Side-chain replacements in a minibinder designed against an OsmC family protein

Target, an OsmC family protein from Bacteroidota (possibly a single domain): MSKTTILRASIGRDTYKTTLQTDDHQLIGDEPPSSGGTNLGPDPYEFILAGLATCTAATVRMYADRKAWDLEKVELNLSLQVEKLSGTKITHIQREIQFSGNLDAEQTQRLLEIAEKCPVHRLLTHDVKIVTTLL

Starting binder, 91 residues: NLKEDIISLAEDLKKNLKKKPEQRDQWIIFVLAGHLIVDVEQLLKEEPNEEIKKVLEEFEKAVDVLSIADEKDVEKVIKLADQLIELVRKS

In silico complex, binder last:
Amino acid sequence: MSKTTILRASIGRDTYKTTLQTDDHQLIGDEPPSSGGTNLGPDPYEFILAGLATCTAATVRMYADRKAWDLEKVELNLSLQVEKLSGTKITHIQREIQFSGNLDAEQTQRLLEIAEKCPVHRLLTHDVKIVTTLL
Amino acid sequence: NLKEDIISLAEDLKKNLKKKPEQRDQWIIFVLAGHLIVDVEQLLKEEPNEEIKKVLEEFEKAVDVLSIADEKDVEKVIKLADQLIELVRKS
């Protein structure tokens, strides 16, 4: 069996601090006070954007290093909004990328193409099945 | 340079796919596949080649449905990566 990514989560009566645990890392999720939370960590949509951001940055970094290109830094600004257009619900994710380093225009364009090939981008644009069961 | 990069990418992808199933890293495999696709697309812009284009199209389809736990899927991607290597070396 291939390796499965696993995350365990729990929330108690505190609204809405959620403890998240992977094999080696602990994270905290929450909500802002405007939504009744205590702002101890990112909200659920911010976690989705964080997954896309880290995947994008690492995919680009690996490509540039393989090419021995002078990529000093990748900076990302991401946003997510949901709209309804003609009765259809559409989620829009904006991903703004700035590359720093001694790069020409062709290299910059290639890195942009690589960013669009990151595995999480692919995951978010394909069909996803979620199965819910009681333990 | 580009051809050497393509061959190196395809070999690294094959190496990762040939690991035991429990050792296959999904993130690395799909990153390498994406890098390979972009580099082959760039080669085709510089040196159009219908044989390479056809194999790339089949490679993209195979990657699109690849389950790294499915040995038939893995073997198909490896075979197509080998075809890309062979064609790029001849080009």
């Amino acid at each position: 069996m291939s390796k499965t990514t696993i995350l365990r989560a729990s929330i108690g009566r505190d609204t809405y601090k959620t403890t998240l645990q992977t094999d080696d890392h602990q994270l905290i999720g929450d909500e802002p006070p405007s939504s009744g939370g205590t702002n101890l960590g990112p909200d659920p949509y911010e976690f989705i954007l964080a997954g896309l951001a880290t995947c994008t940055a690492a995919t680009v970094r690996m490509y540039a290093d393989r090419k021995a290109w002078d990529l000093e830094k990748v900076e990302l600004n991401l946003s997510l909004q949901v709209e309804k257009l003609s009765g259809t619900k559409i989620t829009h994710i904006q991903r703004e990328i700035q590359f720093s380093g001694n790069l020409d225009a062709e290299q910059t364009q290639r890195l942009l193409e690589i960013a669009e090939k990151c595995p999480v981008h692919r995951l978010l644009t394909h069909d996803v099945k979620i199965v819910t069961t009681l333990l | 340079n580009l051809k050497e990069d393509i061959i190196s990418l395809a070999e690294d992808l094959k190496k990762n796919l040939k690991k035991k199933p429990e050792q296959r890293d999904q993130w690395i495999i799909f990153v390498l596949a994406g890098h390979l696709i972009v580099d082959v697309e760039q080669l085709l812009k510089e040196e159009p080649n219908e044989e390479i284009k056809k194999v790339l199209e089949e490679f993209e389809k195979a990657v699109d449905v690849l389950s790294i736990a499915d040995e038939k899927d893995v073997e198909k991607v490896i075979k197509l990566a080998d075809q890309l290597i062979e064609l790029v070396r001849k080009s």

The target site was mainly helical. Ala58, Met62, Tyr63, Ile114 and Pro119 formed a largely nonpolar patch, bordered by the basic Arg66, Lys67, Arg110, Lys117 and Arg122 and the acidic Glu106 and Glu113. Binder helix 2 lay across this patch, helix 1 met Arg66 and Lys67, helix 3 reached Arg122 and His126, and two loops approached the target's N-terminus (Met1 to Lys3).

All structures and changes in binding described here were computed, not measured. Each round modified the best design so far, called the parent. Replaced residues belong to the binder, and their contact partners to the target.

Round 1. Leu9Ala, Arg24His, Val31Tyr and Leu32Met were introduced together. Val31 had packed against Met62 and Pro119, and Leu9 against Arg66, while Arg24 and Leu32 had only grazed the target. The variant ranked lower. Tyr31 extended to Cys55, Ala58 and Thr59, but binder Trp27 lost Ala58 and Ala9 scarcely reached Arg66. The tyrosine may have crowded its neighbor rather than filled empty space.

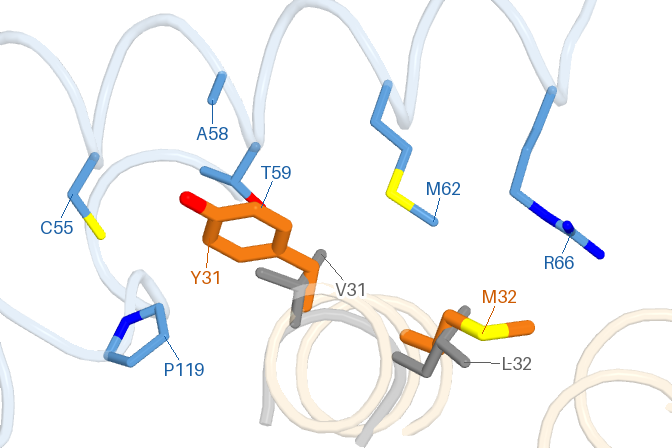
Val31Tyr and Leu32Met near target Cys55, Ala58, Thr59, Met62, Arg66 and Pro119, with old side chains gray, new ones orange and target residues blue. In every panel, a dashed line is a polar contact in that particular model; the text counts only contacts that most of the models share.

Round 2. Val31Thr, Leu32Met, Ile37Tyr and Val38Ser altered helix 2, where Val31 had covered Met62 and Pro119, and Val38 had nestled among Arg110, Glu113, Ile114 and Lys117. The predicted effect was negative. Thr31 lost Pro119, Ser38 hydrogen-bonded to Arg110 but gave up Glu113 and Ile114, and the other two positions stayed peripheral. Hydroxyl groups probably substituted poorly for nonpolar packing.

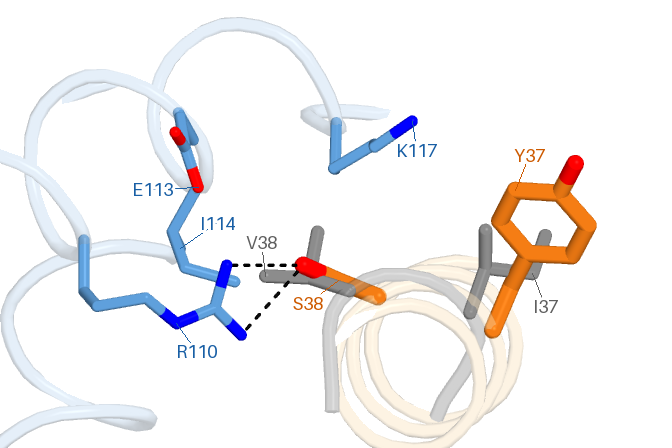
Val38Ser and Ile37Tyr with target Arg110, Glu113, Ile114 and Lys117.

Round 3. The replacements were Leu9Glu, Gly34Glu, Asp39Ala and Gln42Arg. Asp39 had formed salt bridges with Lys67 and Arg110 and a hydrogen bond with Tyr63. Leu9 had rested on Arg66, Gln42 on Arg110, and Gly34 near Lys117. A large predicted loss followed, and the binder could not be placed reliably. Removing an acid and adding a base beside Arg110 was one plausible cause.

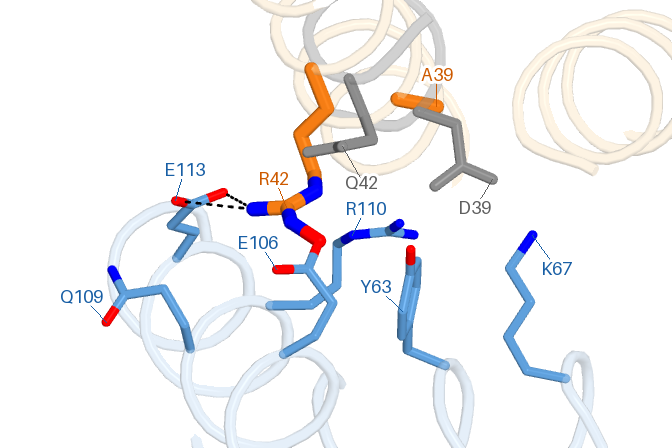
Gln42Arg and Asp39Ala with target Tyr63, Lys67, Glu106, Gln109, Arg110 and Glu113.

Round 4. Glu22Arg and Ile37Arg accompanied Gln42Gly and Asp64Gly. Glu22 had made a backbone hydrogen bond with Met1, Ile37 had brushed Lys117, Gln42 had packed against Arg110, and Asp64 had engaged Arg122 and His126. This design underperformed in silico. Arg22 kept the backbone bond, but Arg37 brought positive charge close to Lys117 and Arg122, and both glycines shed contacts. Repulsion and lost interactions likely outweighed a new salt bridge from binder Glu60 to Arg122.

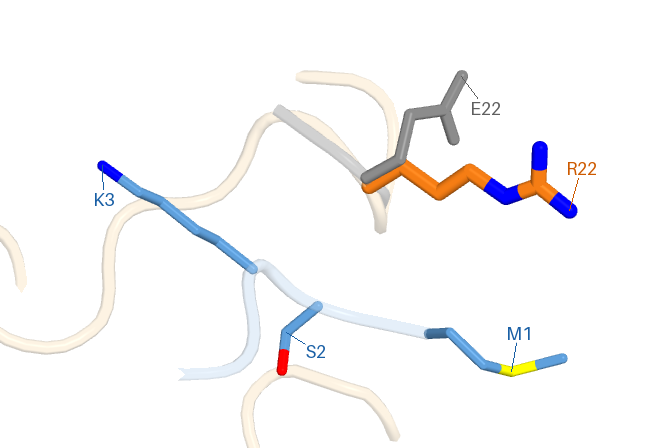
Glu22Arg with target Met1, Ser2 and Lys3.

Round 5. Pro21Val, Trp27Tyr, Val31Ile and His35Phe were combined. Pro21 had touched Met1, while Trp27 and Val31 had shared Met62 and Pro119. His35 had lain against Met62, Tyr63 and Ile114, hydrogen-bonding to the Thr59 backbone. The result was a predicted gain, and all four replacements entered the new parent. Phe35 traded the hydrogen bond for packing on Thr59, which Ile31 also reached. Tyr27 retained Pro119, and Val21 shifted to Ser2. A more hydrophobic center plausibly suited the patch, although no replacement could be credited alone.

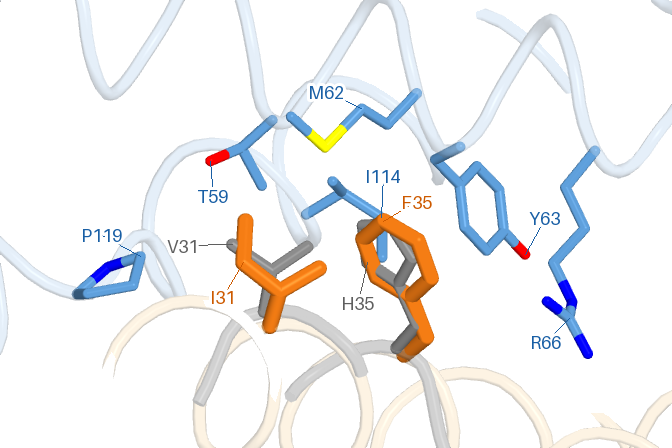
His35Phe and Val31Ile with target Thr59, Met62, Tyr63, Arg66, Ile114 and Pro119.

Round 6. Tyr27Phe, Ile31Val, Gly34Phe and Ala69Phe were tested. Tyr27 and Ile31 had both contacted Pro119, Gly34 had sat near Ile114 and Lys117, and Ala69 had lacked a stable partner. The variant ranked far lower. Phe27 kept Pro119, Val31 lost Thr59, and Phe69 reached Ser2. Phe34 pressed against Lys117, Pro119 and Arg122, while binder residues 30, 38 and 39 each lost packing. A ring in place of glycine may have wedged helix 2 away from the surface.

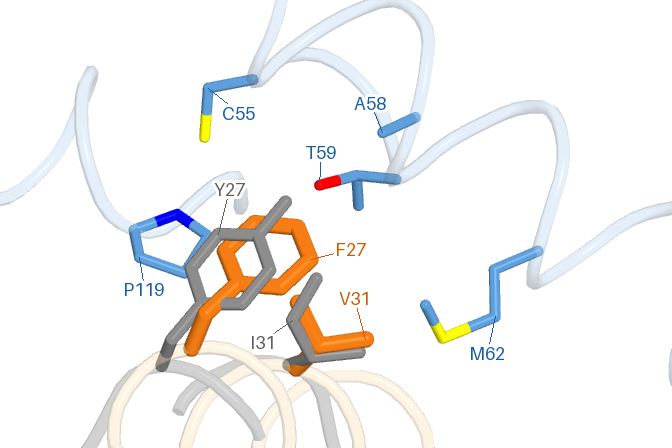
Tyr27Phe and Ile31Val with target Cys55, Ala58, Thr59, Met62 and Pro119.

Round 7. Leu9Tyr, Asp12Trp, Val21Leu and Glu22Tyr changed helix 1 and the following loop. Leu9 had packed against Arg66 and Asp12 had paired with its charge, while Val21 and Glu22 had contacted Ser2 and Met1, respectively. The predicted effect was negative. Tyr9 stayed on Arg66 and Leu21 added Met1, but Trp12 found no lasting partner and Tyr22 lost the backbone bond. The missing salt bridge was a likely contributor.

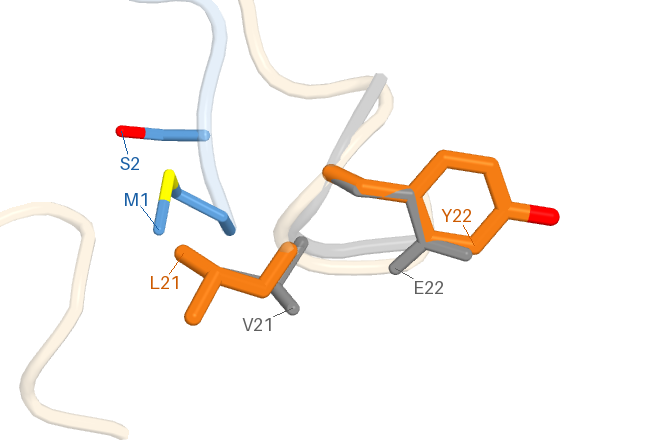
Val21Leu and Glu22Tyr with target Met1 and Ser2.

Round 8. This round comprised Asp12His, Asp25Ser, Ile37Val and Asp39Gly. Asp12 had paired with Arg66, and Asp39 with Lys67 and Arg110, whereas Asp25 and Ile37 had been marginal. The set was predicted to be severely damaging, and no dependable complex emerged. Withdrawing three carboxylates from a binder facing a basic rim probably weakened the charge match.

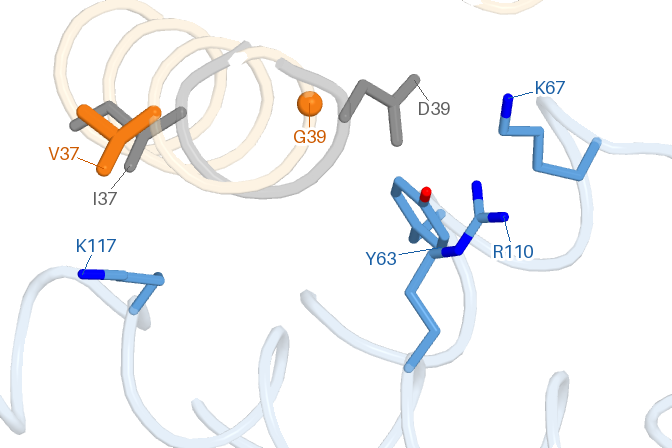
Asp39Gly and Ile37Val with target Tyr63, Lys67, Arg110 and Lys117.

Round 9. Leu9Val, Asp12Leu, Ile31Tyr and Gln42Leu were applied. Leu9 and Asp12 had engaged Arg66, Ile31 had covered Thr59, Met62 and Pro119, and Gln42 had hydrogen-bonded to Glu106. The design underperformed badly in silico. Val9 and Tyr31 kept their predecessors' partners, but the new leucines could make neither the salt bridge nor the hydrogen bond, and binder Lys45 lost its pairing with Glu113. The charged border appeared to need polar partners.

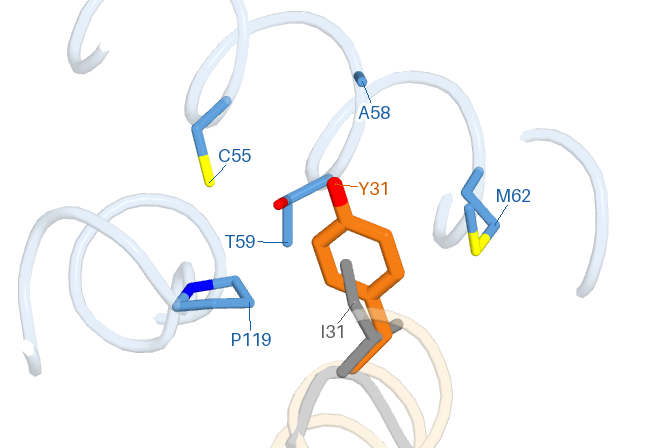
Ile31Tyr with target Cys55, Ala58, Thr59, Met62 and Pro119.

Round 10. Asp5Glu, Glu22Trp, Phe30Leu and Asp39Tyr were introduced. Asp5 had paired with Lys67, Glu22 had bonded to Met1, Phe30 had spanned Pro119 and Arg122, and Asp39 had linked Tyr63, Lys67 and Arg110. The predicted loss was large. Glu5 preserved its salt bridge, Trp22 only skimmed the N-terminus, and Leu30 kept Pro119 alone. Tyr39 packed against Tyr63 and Lys67, but its neutral ring presumably could not make up for the carboxylate.

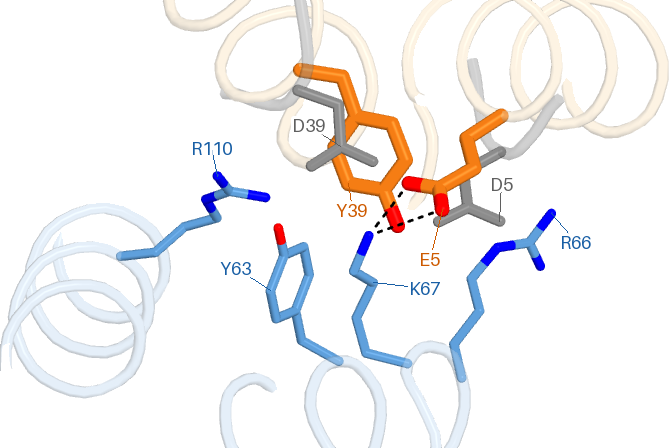
Asp39Tyr and Asp5Glu with target Tyr63, Arg66, Lys67 and Arg110.

Round 11. Phe30Arg and Ile68Leu were joined by Asp39Asn and Asp64Asn. Phe30 had lain on Pro119 and Arg122, Ile68 on Ser2, and both aspartates had formed salt bridges. The variant ranked lower. Arg30 retained only Pro119, and Leu68 drew back from Ser2. Asn39 and Asn64 hydrogen-bonded to Tyr63 and Arg122, respectively, without the salt bridges. Because asparagine resembles aspartate in shape, the result suggested that charge itself mattered.

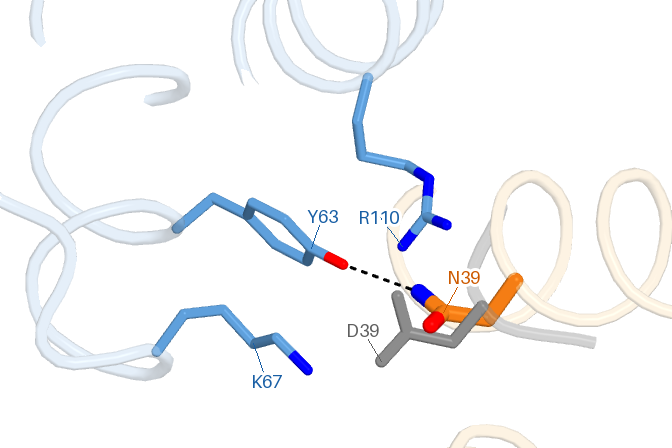
Asp39Asn with target Tyr63, Lys67 and Arg110.

Round 12. The replacements were Leu9Ile, Glu22Tyr, Phe30Leu and Ala69Asp. Leu9 had contacted Arg66, Glu22 the Met1 backbone, and Phe30 both Pro119 and Arg122, while Ala69 had been unengaged. The combination was predicted to be advantageous and became the parent. Ile9 and Leu30 preserved the packing, Tyr22 touched the target only lightly, and Asp69 hydrogen-bonded to the backbone and side chain of Ser2. These bonds were a plausible source of the gain. Tyr22 and Leu30 had also appeared in lower-ranking variants, so their own contributions remained unclear.

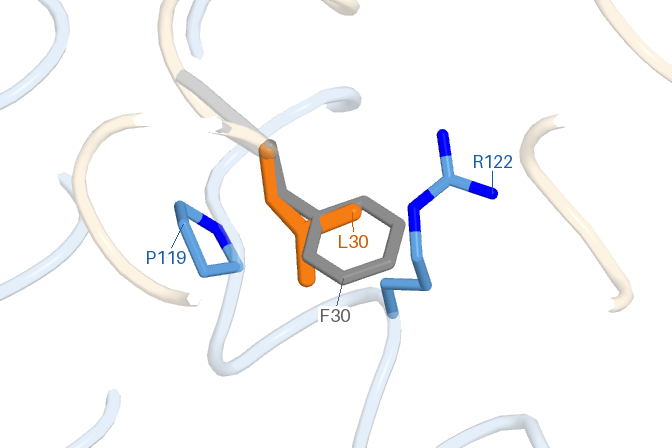
Phe30Leu with target Pro119 and Arg122.

Round 13. Asp5Gly, Ile31Val, Leu32Ala and Asp39Asn were combined. Both aspartates had paired with Lys67, Ile31 had covered Met62 and Pro119, and Leu32 had grazed Arg66. The predicted effect was strongly negative. Gly5 and Ala32 made no persistent contact, Val31 lost Met62, and Asn39 retained only the Tyr63 hydrogen bond. Leaving Lys67 without either acid while thinning the central packing may explain a larger drop than in round 11.

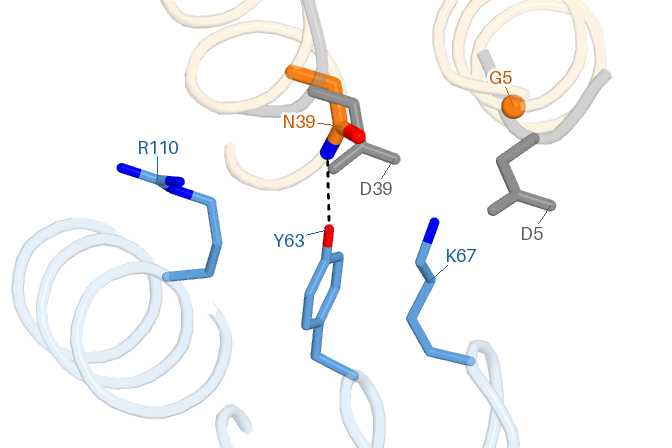
Asp39Asn and Asp5Gly with target Tyr63, Lys67 and Arg110.

Round 14. Ile9Leu, Asp12Phe, Tyr22Phe and Asp69Gln were tested. Ile9 and Asp12 had engaged Arg66, Tyr22 had skimmed the N-terminus, and Asp69 had bonded to Ser2. A predicted loss resulted. Leu9 and Phe22 behaved much like their predecessors, but Phe12 and Gln69 had no stable partners, and binder Asp39 lost its salt bridge with Arg110. The forfeited polar contacts were the likeliest explanation.

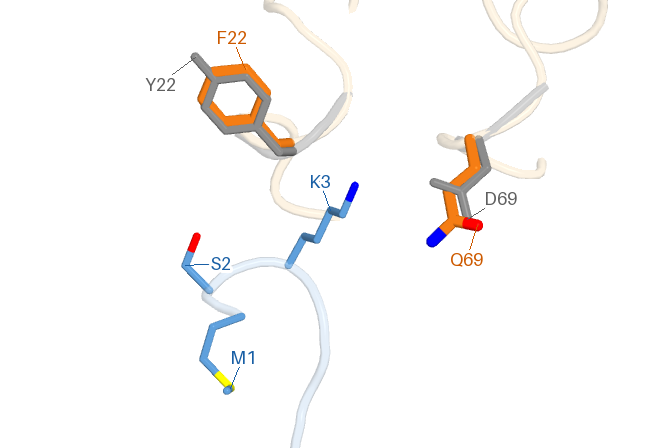
Asp69Gln and Tyr22Phe with target Met1, Ser2 and Lys3.

Round 15. This round comprised Val21Ile, Ile31Leu, Phe35Ser and Lys45Glu. Phe35 had packed against Met62, Tyr63, Arg66 and Ile114, Ile31 against Met62 and Pro119, and Val21 against Met1 and Ser2. Lys45 had paired with Glu113. The variant ranked much lower. Ser35 reached only Tyr63, Leu31 exchanged Pro119 for Thr59, and Ile21 loosened its contacts. Glu45 paired with Arg110 but sat near the like-charged Glu113. Uncovering the nonpolar patch was probably a major cost.

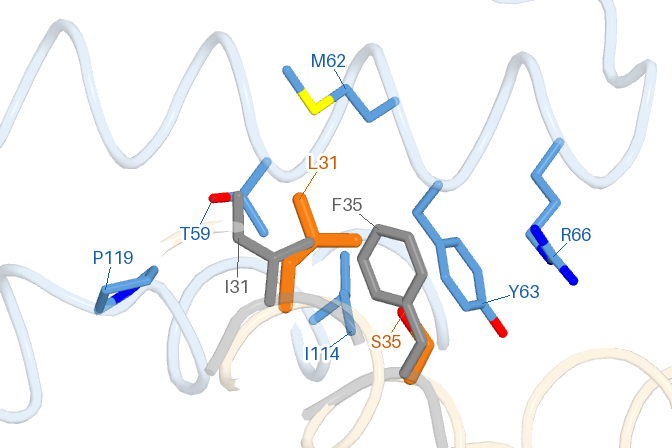
Phe35Ser and Ile31Leu with target Thr59, Met62, Tyr63, Arg66, Ile114 and Pro119.

Round 16. Leu2Asp, Asp5Tyr, Asp64Lys and Asp69Leu were applied. Leu2 had been peripheral, while Asp5, Asp64 and Asp69 had engaged Lys67, Arg122 and Ser2, respectively. The design underperformed in silico. Tyr5 and Leu69 packed against the same partners without the polar bonds, Lys64 lost Arg122, and Asp2 hardly reached Lys67. The added acid seemed too poorly placed to offset those removed.

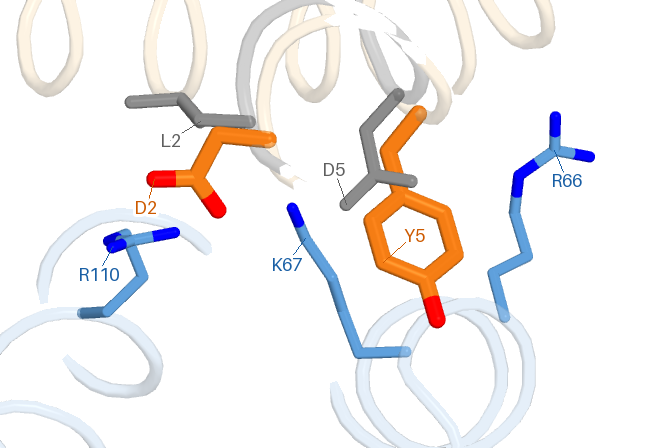
Asp5Tyr and Leu2Asp with target Arg66, Lys67 and Arg110.

Round 17. Ile9Asp, Leu30Asn, Gln42Tyr and Glu46Tyr were introduced. Ile9 had packed against Arg66, and Leu30 against Pro119 and Arg122. Gln42 had contacted Glu106 and Arg110, and Glu46 had sat near the like-charged Glu106. The set was predicted to be highly damaging. Asp9 paired with Arg66, and Tyr42 and Tyr46 hydrogen-bonded to Glu113 and Glu106, respectively. However, Asn30 lost Arg122, binder Ser8 lost its bonds to Arg66, and binder Val38 lost Arg110. These mixed changes did not readily explain so large a drop.

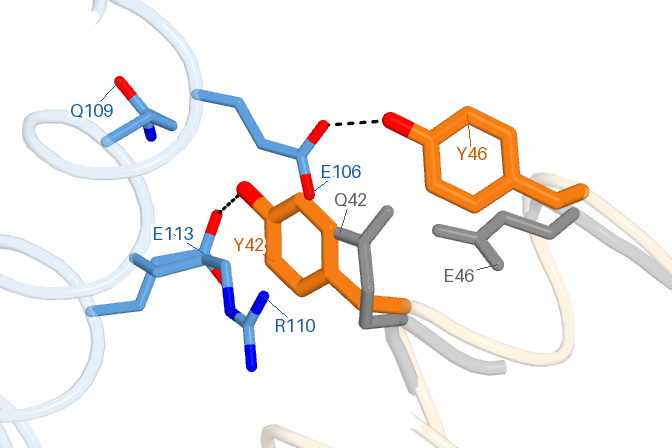
Gln42Tyr and Glu46Tyr with target Glu106, Gln109, Arg110 and Glu113.

The round 12 design was the best overall. It carried the replacements from rounds 5 and 12, outperformed the starting binder in silico, and had a confidently predicted interface.

Final binder: NLKEDIISIAEDLKKNLKKKVYQRDQYIILILAGFLIVDVEQLLKEEPNEEIKKVLEEFEKAVDVLSIDDEKDVEKVIKLADQLIELVRKS

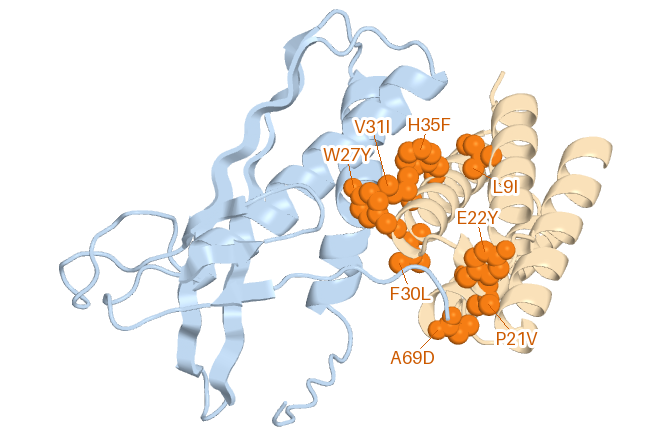
The final complex, with the target pale blue, the binder pale orange and side chains differing from the start as orange spheres.

Taken together, the predictions favored a hydrophobic center on binder helix 2: Phe35 over Met62, Tyr63 and Ile114, a medium-sized branched Ile31 over Met62 and Pro119, and Val38 against Ile114, supported by Tyr27 and Leu30 at Pro119. Around it, they favored acids facing the target's basic residues, above all Asp39 between Lys67 and Arg110, along with Asp5 at Lys67, Asp12 at Arg66 and Asp64 at Arg122. Ile9 on Arg66, Gln42 at Glu106, Lys45 at Glu113 and Asp69 at Ser2 completed the preferred arrangement.

Because replacements came in groups, these preferences were inferences. The predictions argued against neutralizing the interface aspartates, adding positive charge near Lys117 or Arg122, placing small polar residues in the center, and putting bulky rings at positions 31 or 34.